Substitutions in a minibinder against a Macrococcus GNAT family acetyltransferase

Target acetyltransferase: MRVRLREFNNIDDLKYGAKWYQNPRVLLGSEGKHIKCYDIETVKRMYKNLRVIGDVYIIEYFFDEVWIAVGDITLSQNILPIVIGDDRFVGQGIGKRALKLLIEIARFKQYEKLIVSKVFAYNINSQKLYESLGFIKKEQYTDTHGVLCFSYELIL

Starting binder, 93 residues: RPESLSERLAEHAREARRRGEPPVPRQALESGDPDDVRAFVRANASVFAEALDGATPASIRRVVRELNLDPELAELVEKVVSEALDEAARGRE

Computed backbone of the complex, before any changes:
Amino acid sequence: MRVRLREFNNIDDLKYGAKWYQNPRVLLGSEGKHIKCYDIETVKRMYKNLRVIGDVYIIEYFFDEVWIAVGDITLSQNILPIVIGDDRFVGQGIGKRALKLLIEIARFKQYEKLIVSKVFAYNINSQKLYESLGFIKKEQYTDTHGVLCFSYELIL
Amino acid sequence: RPESLSERLAEHAREARRRGEPPVPRQALESGDPDDVRAFVRANASVFAEALDGATPASIRRVVRELNLDPELAELVEKVVSEALDEAARGRE
Repeated sequence: MRVRLREFNNIDDLKYGAKWYQNPRVLLGSEGKHIKCYDIETVKRMYKNLRVIGDVYIIEYFFDEVWIAVGDITLSQNILPIVIGDDRFVGQGIGKRALKLLIEIARFKQYEKLIVSKVFAYNINSQKLYESLGFIKKEQYTDTHGVLCFSYELIL
Repeated sequence: RPESLSERLAEHAREARRRGEPPVPRQALESGDPDDVRAFVRANASVFAEALDGATPASIRRVVRELNLDPELAELVEKVVSEALDEAARGRE
């Protein structure tokens, strides 16, 4: 399985985000019960805002002799958003490999640590993912909707 | 010596003025209106992002404490900062 990260290109890659962020599976992870599709202007603002606070990467997967854009992942001081937007490739460990690559980029950029600010307590798979990569629970809290959450930290 | 949060906010406001943009001063927080707090946080998002050590409640409380607000206003600001950072990262206005 071959996965790589490349830098987000504002001109060429917006079309991928426009499709991914209309996917109900992706939106449920970010919005919960009150799912609202992202129109193109919202997707543009999201990537603009993420690029202000961090570095946005496209996750590419090598399939059938070509590199396919399948998601995005952002390196920042305060949040670590990751989306696998192509339903064909969910559940194949691509997210874990992408996060491993991001950790190496963070080390190269001399980050002292990585912080995942919010993981829902009911999301066992995400908890196991972060723990398998050496992240440690730091804070347990209830979000504004009453849902139990954890934060995670990885010392680099 | 590293700049305080108040110094960073003041410099950010001066930069906005130099660009011909209206600054959003911290006095906007004194209304107690959540919409004014959201506008302030959005206008100063980069300053908050640099000051935070993760977008967690503990980190946000620590940063907001530096503003020396009365307890009820501080609690409101903490809630709005958390919501605004989350919404901004999603591209919401």

The starting binder meets the target in two places. The end of its third helix and the following stretch, residues 49 to 57, lie against target Gln77, Asn78, Lys113, Ser117, Glu139 and Tyr141, held largely by hydrogen bonds from the binder's backbone. Its C-terminal residues reach target Ser30, Glu31, Tyr38, Arg45 and Asn49. All structures and binding outcomes here are computed predictions, not experimental measurements. Each variant is built on and compared with the reference, the best design up to that point.

Variant 1. With glutamate 93 changed to glutamine, the complex is predicted to be about as stable as before. The binder's last residue gives up a salt bridge with target Arg45, and its backbone instead hydrogen bonds to target Asn123 and Ser126. Binder Arg90 also gains a hydrogen bond to target Tyr38. The gains appear to offset the loss, and the starting design remains the reference.

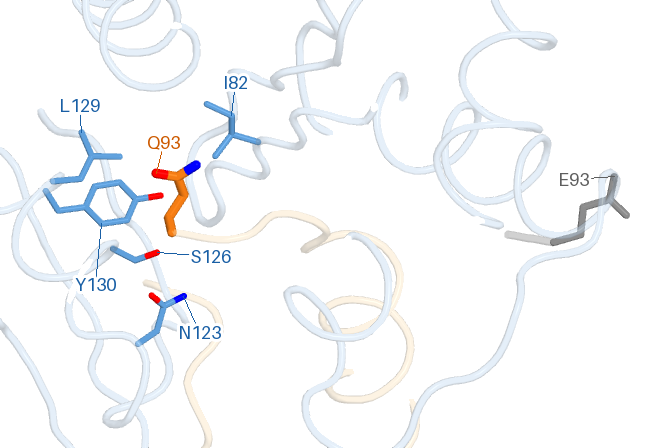
Glutamate 93 to glutamine, with the old side chain gray, the new one orange, and target residues including Asn123 and Ser126 blue. Only one of the repeated predictions is pictured each time, with dashes for its possible hydrogen bonds; the discussion ignores those that don't recur across predictions.

Variant 2. Against the reference, arginine 42 to glutamate with serine 46 to lysine is predicted to give a far better binder. Neither original residue, both in the third helix, holds a steady target contact. Glu42 now grazes target Asn49, and Lys46 grazes target Val52 and Ile53. Such light contacts do not explain so large a gain, although opposite charges one turn apart may stabilize the helix. Both substitutions are carried forward, their separate effects unknown.

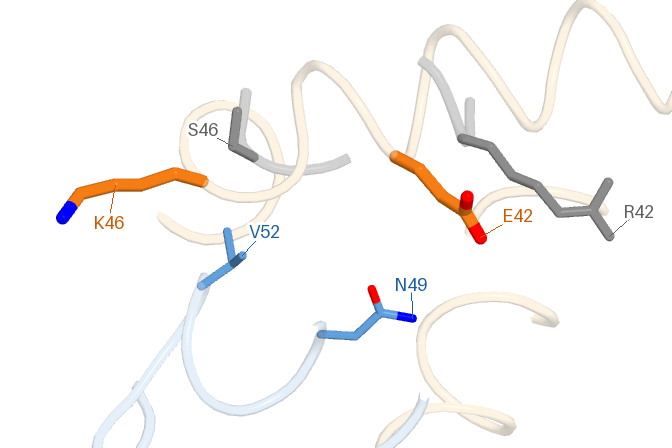
Arginine 42 to glutamate and serine 46 to lysine, beside target Asn49 and Val52.

Variant 3. The predicted change in binding for glutamate 42 to methionine with glycine 54 to proline is a large decrease. In the reference, the backbone of binder Gly54 hydrogen bonds to target Asn78; the variant cannot be placed reliably on the target. Proline lacks an amide hydrogen and may distort this loop, but removing the charge at position 42 could also contribute. Neither substitution is kept.

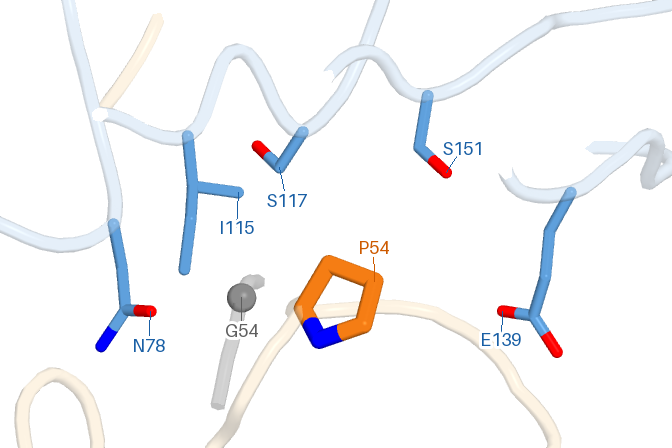
Glycine 54 to proline, with target Asn78, Ile115 and Ser117.

Variant 4. As far as predicted binding goes, alanine 51 to leucine with glutamate 93 to arginine is neutral. Binder position 51 has no steady target contact in either form. Where Glu93 only brushes the target, Arg93 rests against target Lys118 and Phe120 and forms a backbone-to-backbone hydrogen bond with the latter. Repulsion from Lys118 and a lost bond between binder Leu52 and target Gln77 may cancel these gains. The reference stands.

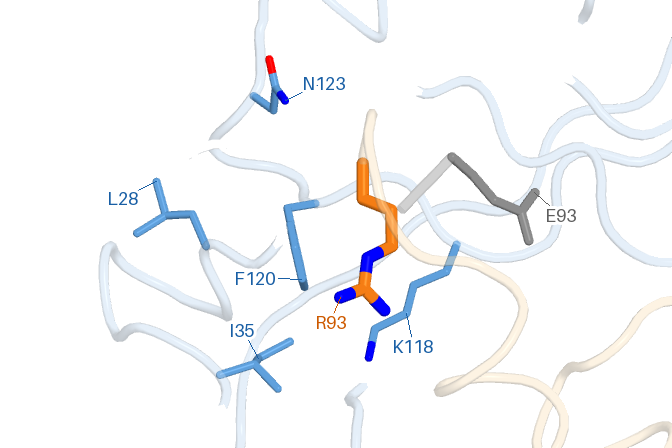
Glutamate 93 to arginine, with target Lys118, Phe120 and Asn123.

Variant 5. The binder bearing aspartate 86 to alanine is expected to engage the target far less tightly than the reference. Asp86, in the binder's fifth helix, forms a salt bridge with target Lys118, whereas alanine makes no lasting contact. The backbone bonds from binder Glu50 and Leu52 to target Gln77 also disappear. This single substitution suggests that the charge pair helps anchor the wider interface, and Asp86 is retained.

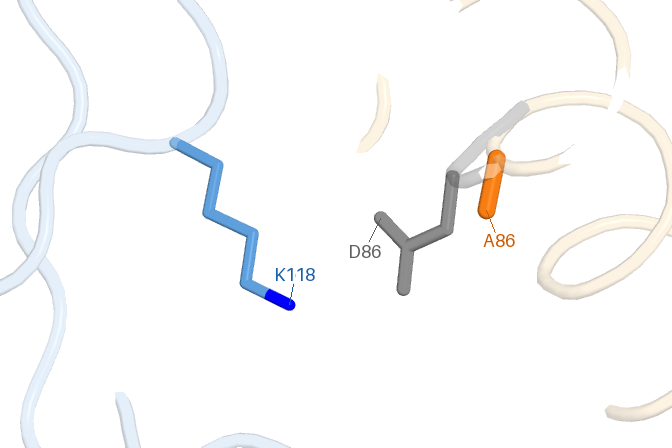
Aspartate 86 to alanine, with target Lys118.

Variant 6. The variant combining alanine 55 to aspartate with glutamate 93 to arginine is predicted to bind less tightly than the reference. Binder Asp55 keeps the backbone bond to target Ser117 and adds a side-chain bond, but lies against hydrophobic target Ile79, and the bonds to target Gln77 are lost. Arg93 sits much as in variant 4, so the carboxylate in the loop is the likelier liability. The pair is set aside.

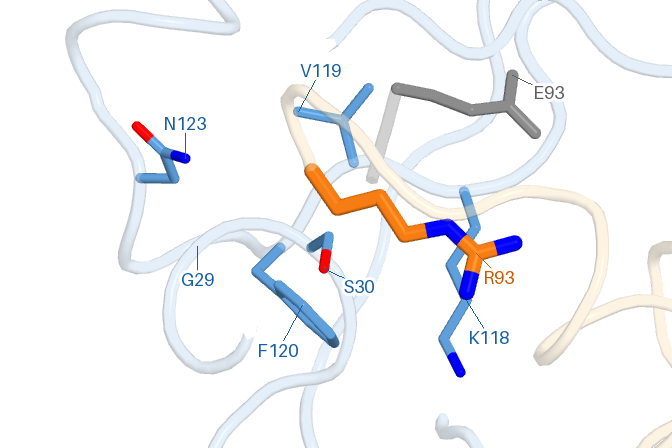
Glutamate 93 to arginine, with target Gly29, Lys118 and Phe120.

Variant 7. If the binder acquires threonine 56 to aspartate and glycine 91 to tyrosine, the modelled complex becomes far less stable. In the reference, binder Thr56 hydrogen bonds to target Glu139 and lies against Tyr141, while binder Gly91 skims target Ser30 and Phe120. No dependable binding arrangement emerges for the variant. Aspartate may repel Glu139, and tyrosine may crowd the tail. Neither is adopted.

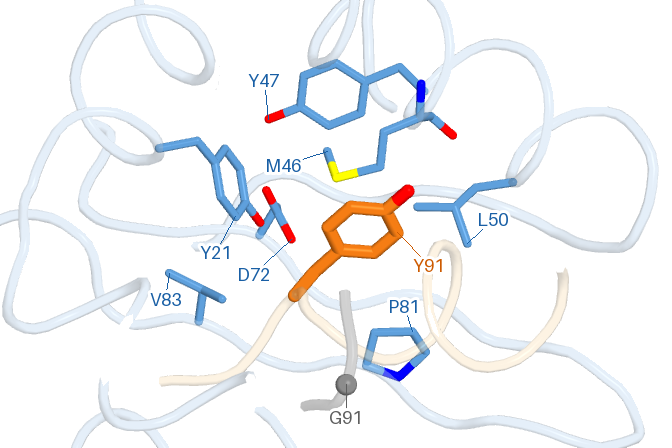
Glycine 91 to tyrosine, overlaid on the reference pose, with target Tyr21, Met46, Leu50 and Pro81.

Variant 8. Relative to the reference, glycine 91 to aspartate with glutamate 93 to aspartate is predicted to make a poorer binder. The tail trades its light contacts for new ones: Asp91 hydrogen bonds to target Tyr130, Asp93 meets target Gly95, and Arg92 pairs with the backbone of target Ile82. These contacts do not account for the decline, which may reflect added negative charge or lost glycine flexibility. The reference is unchanged.

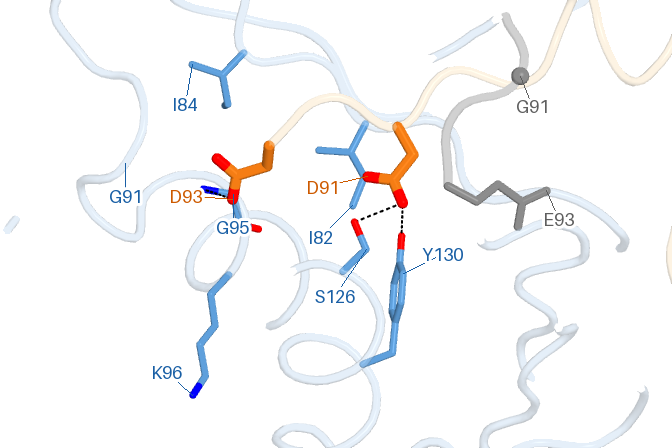
Glycine 91 and glutamate 93 each to aspartate, with target Ile82, Gly95 and Tyr130.

Variant 9. For alanine 45 to leucine with glutamate 93 to tryptophan, the computed change in binding is an increase. Binder Ala45 scarcely reaches target Val52 and Ile53, whereas the longer leucine settles against target Asn49 and Ile53. Trp93 lies against target Lys118, its backbone bonding to target Tyr130, and binder Glu87 gains contacts with target Tyr38 and Thr42. Fuller packing at either position could explain the gain, and both substitutions enter the reference.

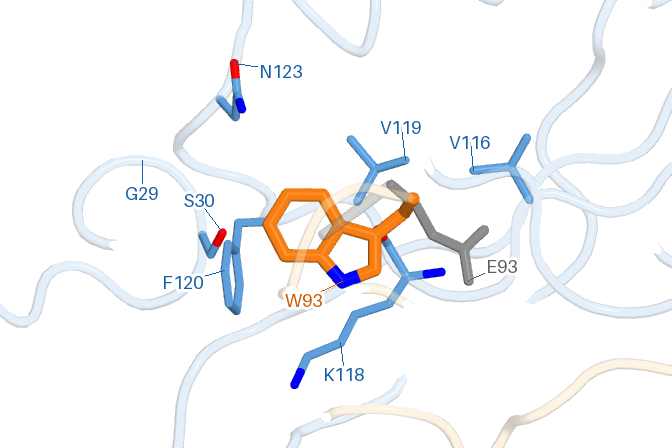
Glutamate 93 to tryptophan, with target Lys118, Val119 and Phe120.

Variant 10. In terms of predicted binding, glutamate 42 to asparagine with tryptophan 93 to aspartate is neutral. Binder position 42 exchanges a glancing contact with target Arg45 for one with Asn49. Asp93 loses the tryptophan's contacts and only brushes target Ile82, Asn123 and Ser126. The ring therefore seems dispensable, which hints, without proof, that Leu45 matters more in variant 9. The reference keeps Glu42 and Trp93.

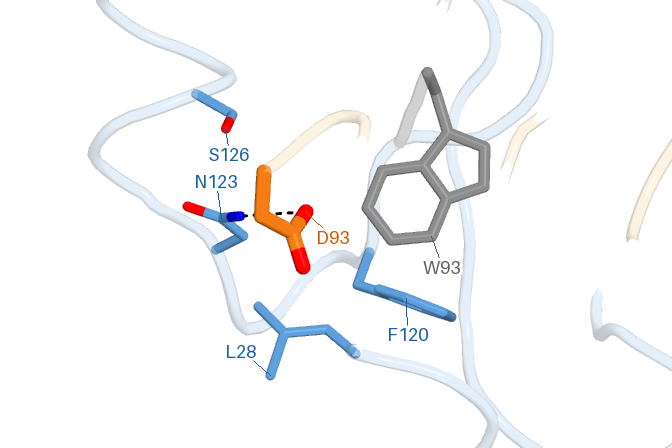
Tryptophan 93 to aspartate, with target Phe120, Asn123 and Ser126.

Variant 11. Carrying glutamate 42 to leucine and alanine 88 to proline, the binder is expected to engage the target less tightly than the reference. Leu42 stays peripheral. Binder Ala88 sits against target Leu50, whereas Pro88 makes a backbone bond to target Ser30, and neighboring Glu87 loses interactions with target Tyr38, Thr42 and Arg45. Proline plausibly distorts the end of the fifth helix, outweighing new contacts from binder Trp93. Both substitutions are dropped.

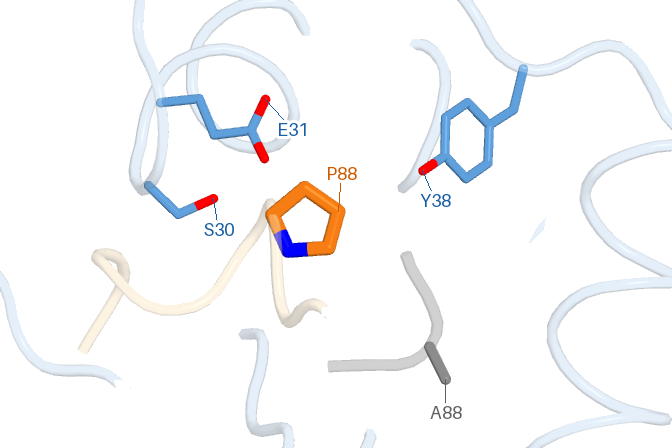
Alanine 88 to proline, with target Ser30, Glu31 and Tyr38.

Variant 12. The variant with leucine 52 to serine and threonine 56 to lysine is predicted to bind less tightly than the reference. Lys56 replaces threonine's hydrogen bond to target Glu139 with a salt bridge and still touches target Tyr141. However, binder residues 50 and 52 lose their backbone bonds to target Gln77, and binder Asp53 loses its salt bridges with target Lys113 and Lys138. The new charge pair apparently cannot compensate for a loosened loop, and neither substitution is kept.

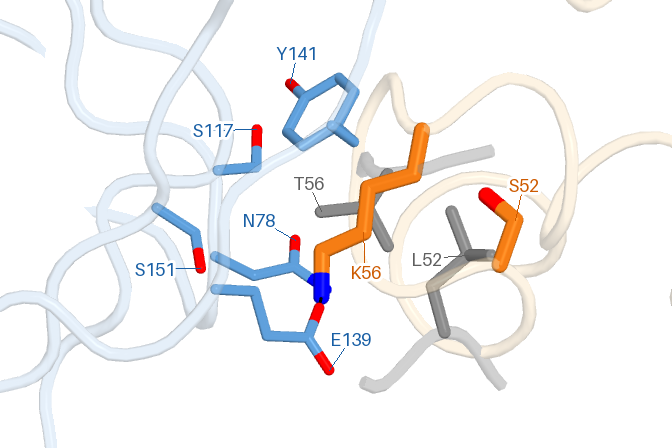
Leucine 52 to serine and threonine 56 to lysine, with target Asn78, Glu139 and Tyr141.

Variant 13. With glutamate 87 changed to tryptophan, the modelled complex is about as stable as before. Binder Glu87 contacts target Tyr38 and Thr42 and forms a salt bridge with Arg45. Tryptophan instead covers target Tyr38, Met46 and Leu50, while binder Ala88 loses its contact with Leu50. Hydrophobic packing seems to replace polar interactions at roughly equal value. Glu87 stays.

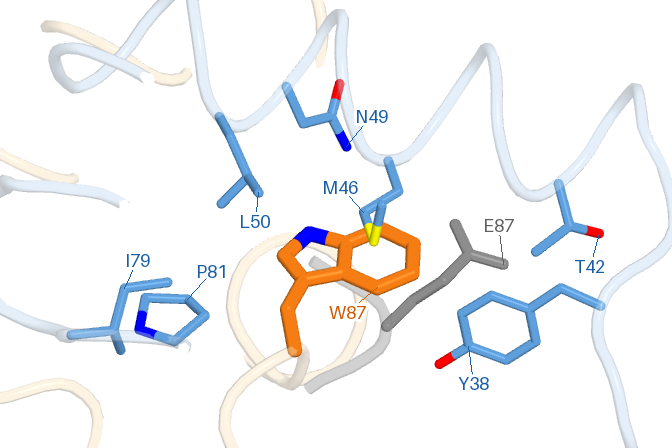
Glutamate 87 to tryptophan, with target Tyr38, Met46 and Leu50.

Variant 14. Against the reference, tryptophan 93 to arginine is predicted to give a better binder. Arginine keeps the contact with target Lys118 and replaces the bond to target Tyr130 with packing and backbone pairing at Phe120. Binder Arg92 also pairs with the backbone of target Ile82 and meets Leu129. A better-seated tail probably outweighs the nearby positive charge of Lys118, although the contacts do not explain why a similar arrangement brings no net gain in variant 4. Arg93 is carried forward.

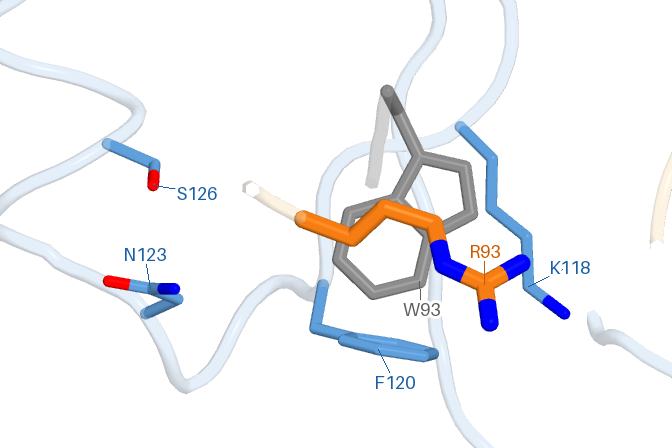
Tryptophan 93 to arginine, with target Lys118, Phe120 and Ser126.

Variant 15. The computed effect of alanine 49 to lysine with arginine 92 to tyrosine is a large decrease in binding. Lys49 keeps alanine's contacts with target Ile53 and Asn78 and adds a bond to the Ile53 backbone. Tyr92 nestles among target Ile82, Ile84, Leu129 and Tyr130 but loses the backbone pairing with Ile82. The binder shifts, breaking its bonds to target Gln77 and that from Gly54 to target Asn78. Either bulky replacement could force this movement, and neither is adopted.

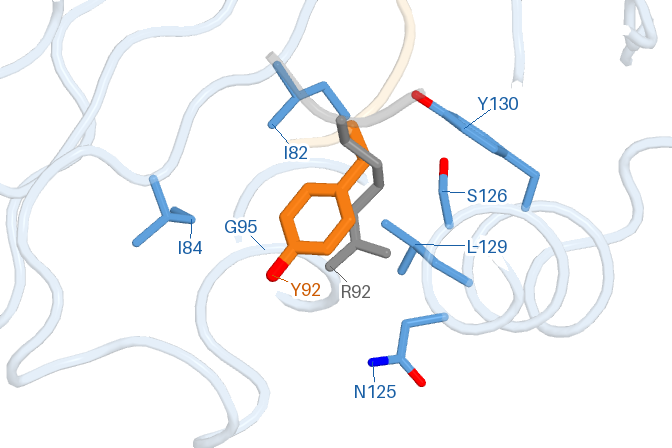
Arginine 92 to tyrosine, with target Ile82, Ile84, Leu129 and Tyr130.

Variant 16. For predicted binding, glycine 54 to serine with arginine 90 to glutamate is strongly detrimental. Ser54 touches target Ile115 but loses glycine's backbone bond to target Asn78, and binder Asp53 parts from target Lys138. Arg90 lies against target Tyr21 and Tyr38 and hydrogen bonds to the latter, whereas glutamate only grazes target Pro81, Ile82 and Lys118. Aromatic faces generally suit arginine better than a carboxylate, and the loop may need glycine's flexibility, so either substitution could be responsible. The reference stands.

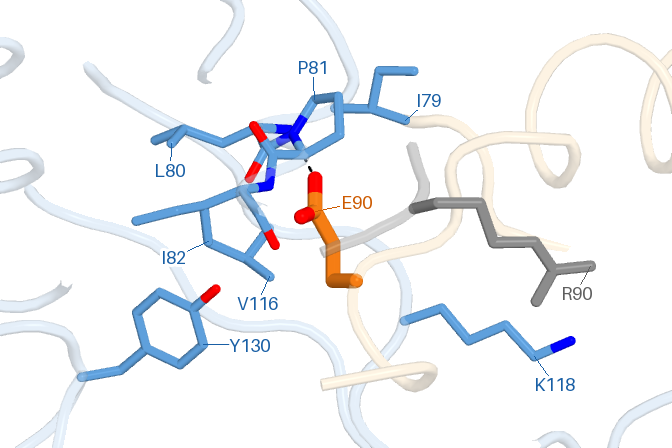
Arginine 90 to glutamate, with target Pro81, Ile82 and Lys118.

The best design overall is variant 14: RPESLSERLAEHAREARRRGEPPVPRQALESGDPDDVRAFVEANLKVFAEALDGATPASIRRVVRELNLDPELAELVEKVVSEALDEAARGRR

It differs from the start by arginine 42 to glutamate, alanine 45 to leucine, serine 46 to lysine and glutamate 93 to arginine. It is predicted to bind far better than the starting design, and its interface is modelled with confidence.

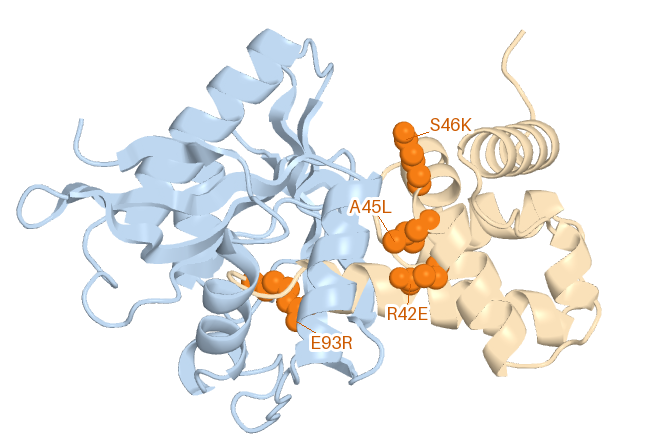
The final complex, with the target pale blue, the binder pale orange, and side chains that differ from the start as orange spheres.

The predictions favor a binder with aspartate at position 86 to pair with target Lys118, the clearest requirement isolated by a single substitution. On the third helix they favor leucine at 45, against target Asn49 and Ile53, together with glutamate at 42 and lysine at 46, although asparagine appears tolerable at 42. In the following loop they favor keeping Leu52, Asp53 for the target's lysines, and the compact Gly54, Ala55 and Thr56, an arrangement that preserves hydrogen bonds to target Gln77, Asn78, Ser117 and Glu139.

Near the C terminus, the favored pattern is small residues at binder positions 88 and 91 and arginines at 90, 92 and 93, the first against the target's tyrosines and the others pairing with its backbone. Position 87 accepts glutamate or tryptophan, and 93 tolerates several side chains. On the less certain evidence of paired substitutions, the predictions argue against proline at 54 or 88, acidic residues at 55, 56, 90 or 91, and added bulk at 49, 54, 91 or 92, even where the new side chain makes contacts of its own.